# Designing a nanobody against a sulfur carrier protein

A lone phenylalanine sits in a loop of the target, the molybdopterin synthase sulfur carrier subunit from Rhodopirellula. The site around it includes a short helix, hydrophobic strand residues and a tail with two consecutive prolines.

The target sequence is: MNEPRSIEVLLFAGASEAADGADRVIVQSHENTTASDLMKQLADQYAALAPLAQRSRLAIDQKYVSPSHVIQPGAEVALIPPVSGG

The binder starts as this nanobody: AVQLQASGGGFVQPGGSLRLSCAASGFTSDIYITGWFRQAPGKEREFVSAIIRSSGSTYYADSVKGRFTISRDNSKNTVYLQMNSLRAEDTATYYCAALVIYYEDEEVRIYWGQGTQVTVSS

This is the structural model for those sequences.
């Protein structure tokens, strides 16, 4: 049974704007959450972020990760907006 | 050494204006996003404004829309925040931050500058 766990997700640019100026959001999650699980939880819990999240990637401890990457306690998590034009 | 230097803070009366600068030096890759954040004593840090360096797209917190304007000068590697119609609630330490993507390493780094104090008081 996975214990409940809150995960902070740093926001930038359009995501911060959509979150009413917050530089981070608290996502209610659980132990052993993967990057793909967290993205779904973020979009479910913050509807204003869902459209942007579809075009964004998660960075964990300053690196892009696979969808199956398990998020460790204390990890720095950030939602990185799309690199369009590039 | 990578540095972000925030400057331009000061004392101003309500309704006044200030222009902040965030000068970047020592970066070996292009900065993707430069943002401004602020933190008043005893409060959480909050987003103020951001600009995507390549496209020039801008973003603002609702509390500053219409009063603050972010702009860039890519030739000087500098981003500006023009703050007009300042209010007491704008009093805070203002920080700039740069988000850099290193494609070869799949790294995403966030660099923070030292803050510059803005005080709005009569």
């Amino acid at each position: 049974m996975n214990e409940p766990r809150s995960i902070e997700v740093l926001l930038f640019a359009g995501a911060s704007e959509a979150a009413d100026g917050a530089d981070r959001v608290i996502v209610q999650s659980h132990e052993n959450t993967t990057a793909s699980d967290l993205m779904k939880q973020l979009a479910d819990q913050y509807a204003a972020l869902a459209p942007l999240a579809q075009r964004s990637r998660l960075a964990i401890d300053q690196k892009y990760v696979s969808p199956s990457h398990v998020i460790q306690p204390g990890a720095e998590v950030a939602l990185i907006p799309p690199v369009s034009g590039g | 050494a990578v540095q972000l230097q925030a400057s331009g803070g000061g004392f101003v009366q309500p309704g006044g204006s200030l222009r902040l600068s965030c000068a970047a030096s020592g970066f070996t890759s292009d900065i993707y996003i430069t943002g401004w954040f602020r933190q008043a004593p005893g409060k959480e840090r909050e987003f103020v404004s951001a600009i995507i360096r390549s496209s020039g797209s801008t973003y603002y917190a609702d509390s500053v829309k219409g009063r603050f304007t972010i702009s860039r000068d890519n030739s000087k590697n500098t981003v500006y925040l023009q703050m007009n119609s300042l209010r007491a609630e704008d009093t805070a330490t203002y920080y700039c931050a740069a988000l850099v993507i290193y494609y070869e390493d799949e790294e995403v780094r966030i660099y923070w500058g030292q803050g510059t104090q803005v005080t709005v008081s009569s």

Every effect described here comes from a computed assessment of a predicted structure, with nothing measured. Numbering runs sequentially along each chain, not by an antibody scheme. Each design is built from and compared with the running best, initially the starting nanobody.

1. What happens with Y32L in CDR1 and I110E in CDR3? The binder's Y32 hydrogen-bonds to the target backbone at P81 and P82, while I110 rests against the target's F12. The design is a far poorer predicted binder, with no reliable placement on the target. Losing the hydrogen bonds could be responsible, as could bringing a charge up to an aromatic ring.

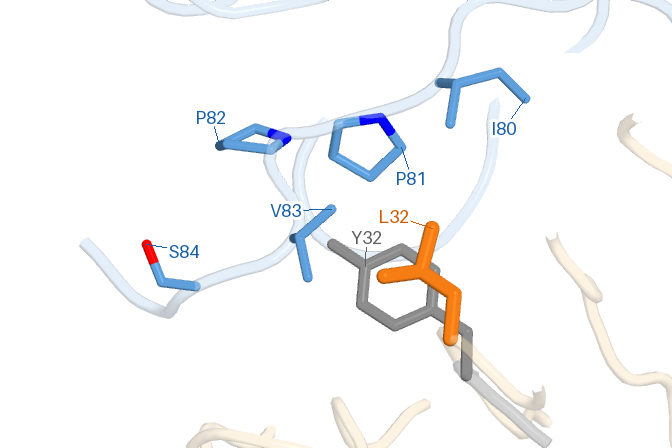
Y32L near target P81, P82 and V83, with the old side chain gray, the new one orange and target residues blue. In every panel, a dashed line is a polar contact in that particular model; the text follows the consensus of the predictions, so the two can differ.

2. How does the nanobody respond to S29D and I101V? S29 in CDR1 has no lasting target contact, and I101 in CDR3 only grazes target Y64, I80 and V83. The modelled interface deteriorates, and the binding position becomes uncertain. Such sparse contacts do not explain the loss.

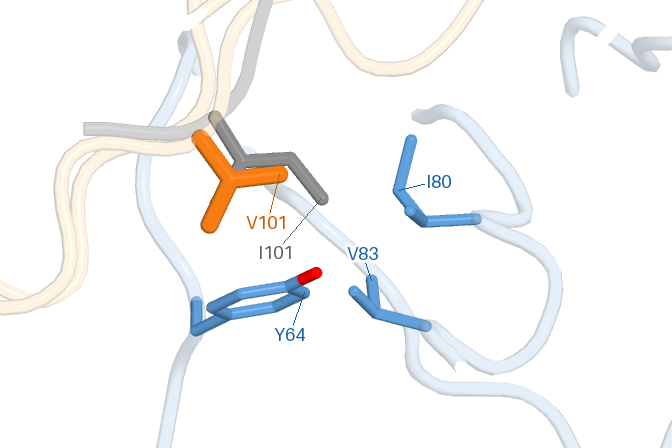
I101V beside target Y64, I80 and V83.

3. What if CDR3 takes Y103N and V108S? Y103 brushes target V83, while V108 nestles against target A59, Y64 and I80 and pairs its backbone with that of Q62. Predicted binding is much poorer, and no dependable complex emerges. Serine probably covers this hydrophobic patch less well than valine, though Y103N may contribute.

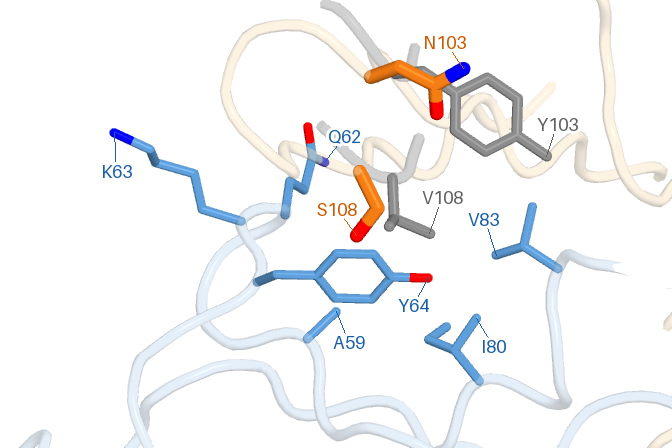
V108S and Y103N with target A59, Y64, I80 and V83.

4. Where do E106D and V108N lead? E106 forms a salt bridge with target R57 and a backbone hydrogen bond with target Y64, next to the patch that V108 covers. The modelled interface deteriorates sharply, leaving the new contacts uncertain. A polar residue at 108 is again a suspect, but the shorter aspartate could also matter.

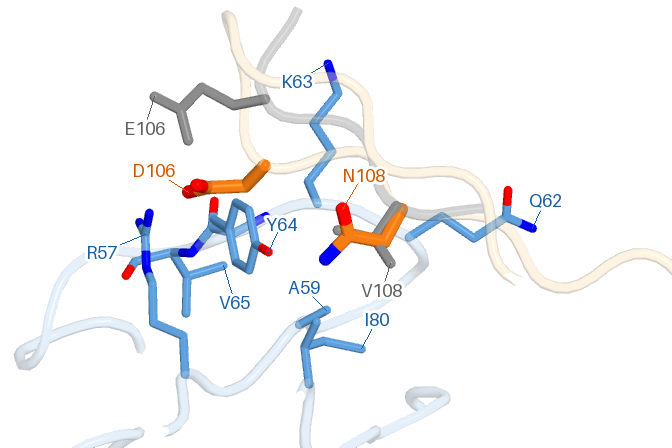
V108N and E106D, overlaid on the earlier design's pose, near target R57, A59, Y64 and I80.

5. What comes of I52Y in CDR2 and E107R in CDR3? I52 has no regular partner on the target, whereas E107 forms a salt bridge with target K63. This is a better predicted binder, and it becomes the running best. Y52 hydrogen-bonds to the backbone of target P82 and lies against V83 and S84, while the binder's F47 gains contact with target A13. R107 merely skims target Q62 and K63. Tyrosine's reach to the tail plausibly outweighs the lost salt bridge, although the two substitutions are not separated.

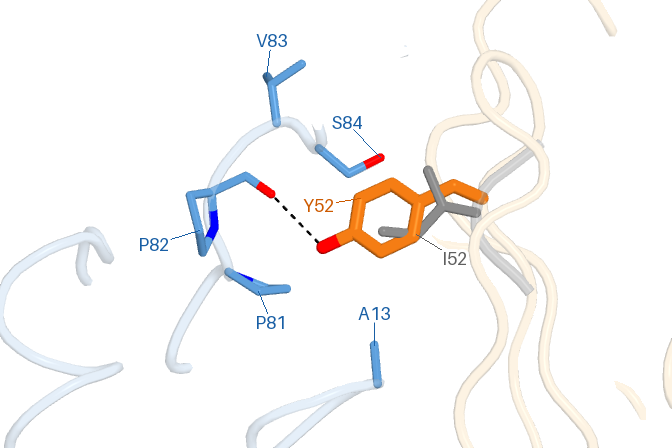
I52Y with target A13, P82, V83 and S84.

6. How do Y32F and R109M fare? Y32 now hydrogen-bonds to the target backbone from P81 to V83, and R109 in CDR3 hydrogen-bonds to target Q62. The result is a poorer predicted binder. F32 still touches target V83 and M109 still touches target Q62, but neither keeps the hydrogen bonds, suggesting that nonpolar contact is not enough at one or both positions.

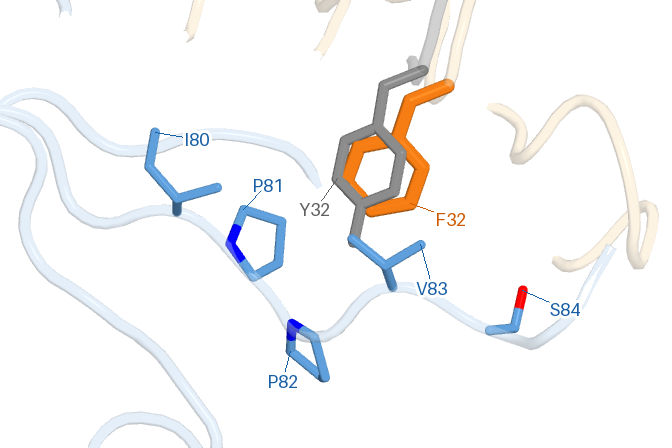
Y32F alongside target P81, P82 and V83.

7. What follows from Y52T and E106M? Y52 holds the target's tail, and E106 lies along target Y64. The modelled interface deteriorates greatly, and the nanobody cannot be placed with confidence. Threonine is probably too short to stand in for tyrosine, while methionine removes a charge; either could be costly.

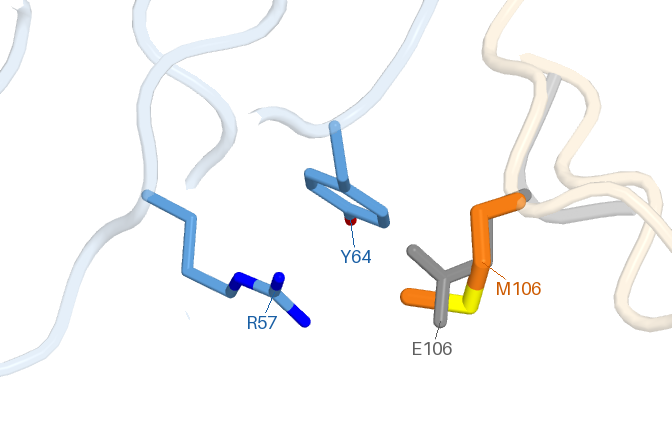
E106M near target R57 and Y64.

8. What is the effect of S57T and R109P? S57 in CDR2 lightly touches target S84, and R109 leans on and hydrogen-bonds to target Q62. The modelled interface improves, so both substitutions join the running best. T57 has no persistent contact and P109 only grazes Q62, so contacts do not account for the gain. Proline may stiffen CDR3 in a useful shape, but that is conjecture.

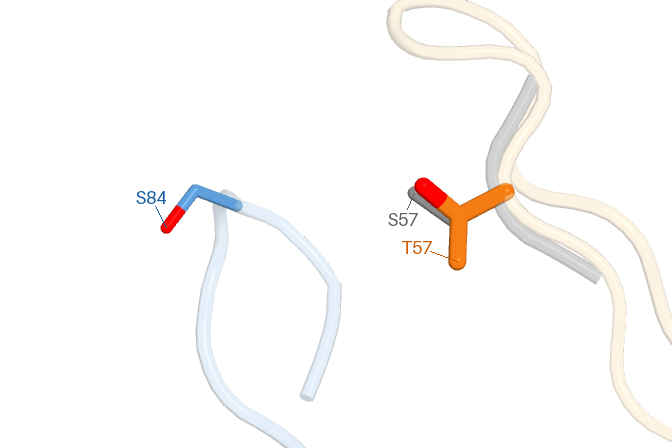
S57T next to target S84.

9. What about Y52I with R107D? Y52 engages target P82 and V83, while R107 hardly reaches target Q62 and K63. The design is a far poorer predicted binder. D107 restores the salt bridge to K63, but I52 loses the tail, and the binder's F47 parts from target E17. This near reversal of design 5 suggests that the tail contacts are worth more than the salt bridge.

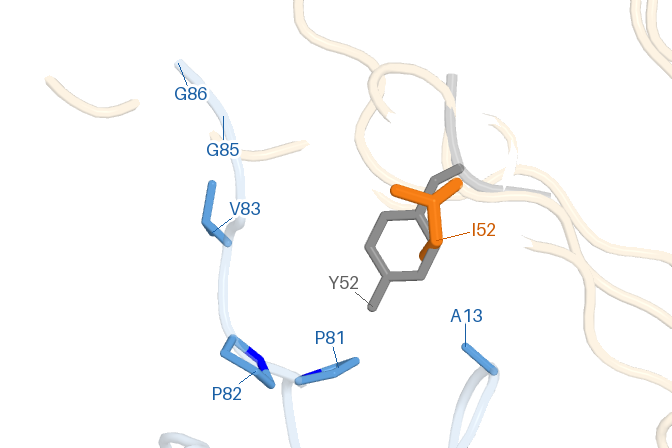
Y52I with target A13, P81, P82 and V83.

10. How do Y52V and I101V turn out? Y52 bonds to the backbone of target P82, and I101 brushes target Y64 and I80. Predicted binding is far poorer. V52 makes no steady contact, and V101 skims only Y64. The binder's F47 and V108 also lose target E17 and A59 respectively, so the smaller side chains may unsettle the wider fit.

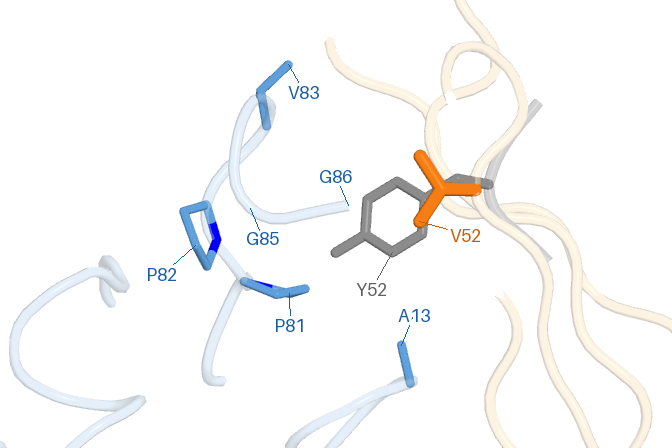
Y52V near target P81, P82 and V83.

11. What do Y52N and P109L bring? Y52 sits against the target's tail, and P109 has only faint contact with target Q62. The modelled interface deteriorates markedly. L109 settles against Q62, but N52 just grazes target G86, and the binder's Y32 loses its hydrogen bonds to target P81 and V83. Asparagine can hydrogen-bond, yet it probably lacks the reach and broad surface of tyrosine.

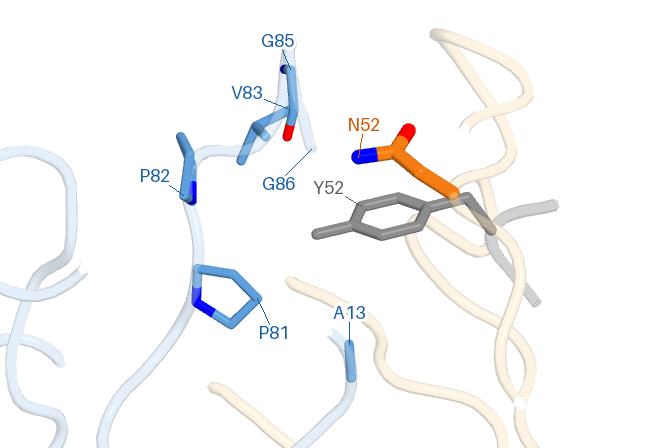
Y52N with target P81, P82, V83 and G86.

12. What does E106I do on its own? E106 rests against target Y64, and their backbones share a hydrogen bond. A much poorer predicted binder results. I106 keeps both interactions and adds target K63, and the binder's F37 gains target F12, but V108 loses target A59. A β-branched side chain may shift CDR3, or the negative charge may be useful near target R57. Extra contacts evidently do not guarantee a better prediction.

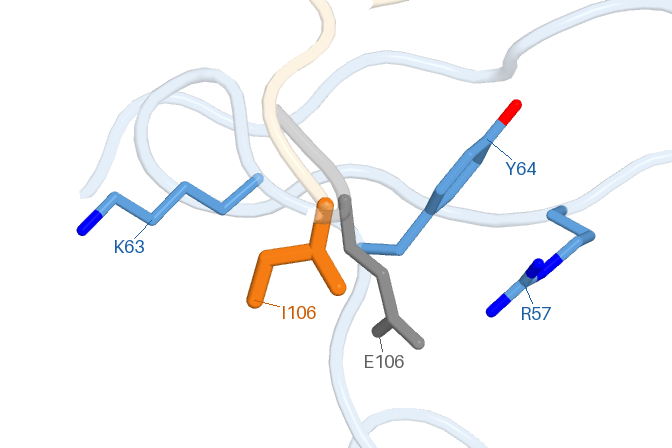
E106I beside target R57, K63 and Y64.

13. What if CDR2 carries A50V and Y52L? The small A50 meets target A13, and Y52 meets target P82 and V83. The modelled interface deteriorates severely, with no trustworthy arrangement of the two proteins. Valine may crowd A13, and leucine has no hydroxyl to offer the tail, but their effects cannot be told apart.

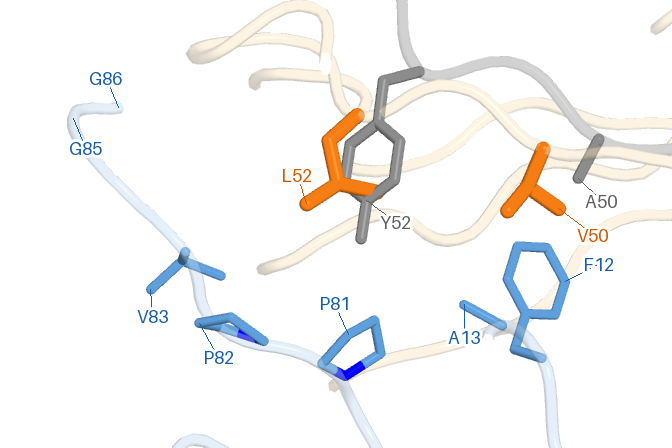
Y52L and A50V with target F12, A13, P82 and V83.

14. How does the interface take I33Y and V108Y? I33 in CDR1 touches target A13 and P81, while V108 fits against target A59, Y64 and I80. This is a far poorer predicted binder, and its position on the target is unresolved. One or both spaces are probably too tight for an aromatic ring.

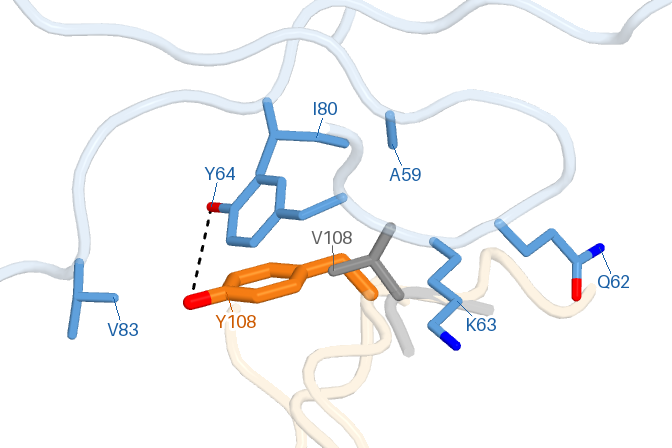
V108Y among target A59, Y64 and I80.

15. What changes with R53G, at a CDR2 position with no consistent target contact? The modelled interface improves, and this design becomes the running best. G53 has no stable contact either, but the binder's Y52 now reaches target A13, its F37 meets target F12, and its K65 forms a salt bridge with target E17. Removing a bulky charged side chain, or freeing the backbone, may let the nanobody settle more closely.

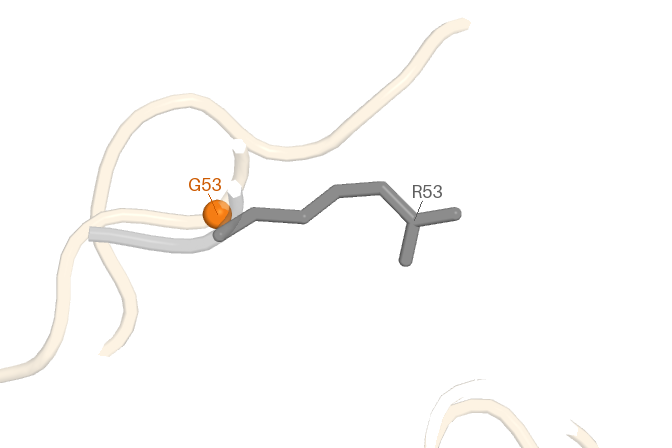
R53G, with no target residue near enough to be drawn.

16. What results from L99Y in CDR3, where leucine lies against target I80? The design is a much poorer predicted binder. Y99 keeps I80, and both it and the binder's I33 gain target F12. However, Y52 loses target A13 and V108 loses target A59. The larger ring seems to gain local contact at the expense of the fit elsewhere.

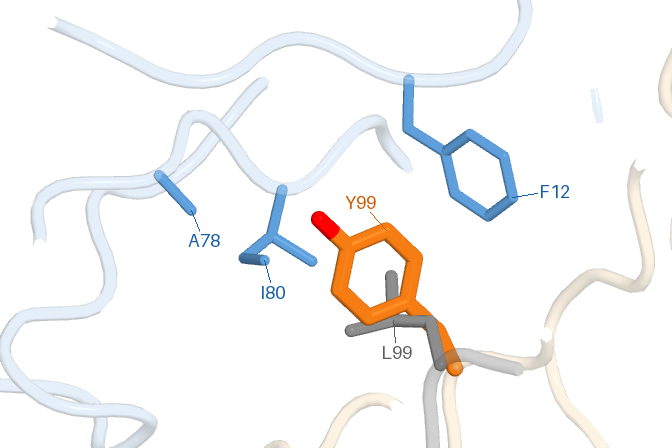
L99Y with target F12, A78 and I80.

Design 15 is the overall best, carrying I52Y, R53G, S57T, E107R and R109P. It is a far better predicted binder than the starting nanobody, though confidence in its modelled interface is only moderate.

Its sequence is: AVQLQASGGGFVQPGGSLRLSCAASGFTSDIYITGWFRQAPGKEREFVSAIYGSSGTTYYADSVKGRFTISRDNSKNTVYLQMNSLRAEDTATYYCAALVIYYEDERVPIYWGQGTQVTVSS

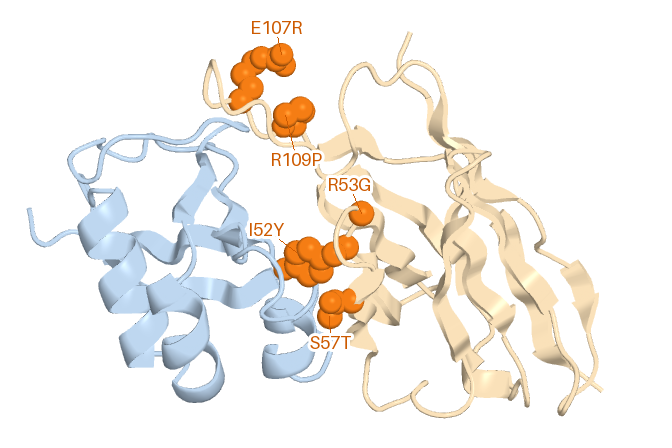
The whole final complex, with the target pale blue, the binder pale orange and side chains that differ from the start as orange spheres.

What does this target want from a binder? The predictions favor tyrosines at binder positions 32 and 52, able to lie against the target's tail and hydrogen-bond to its backbone, although neither position is varied alone. They favor moderately sized aliphatic residues at 33, 99 and 108, facing target A13, A59, I80 and P81, and glutamate at 106 beside target Y64. Glycine is preferred over arginine at 53, and T57 and P109 are favored as a pair. The binder's F37 and I110 cover target F12, its F47, A50 and Y59 gather around target A13, and its R45 and K65 pair with target D23 and E17.

The predictions argue most directly against tyrosine at 99 and isoleucine at 106. With less certainty, because the substitutions come in pairs, they also discourage smaller side chains at 52, loss of the hydroxyl at 32, and polar or bulky residues at 108.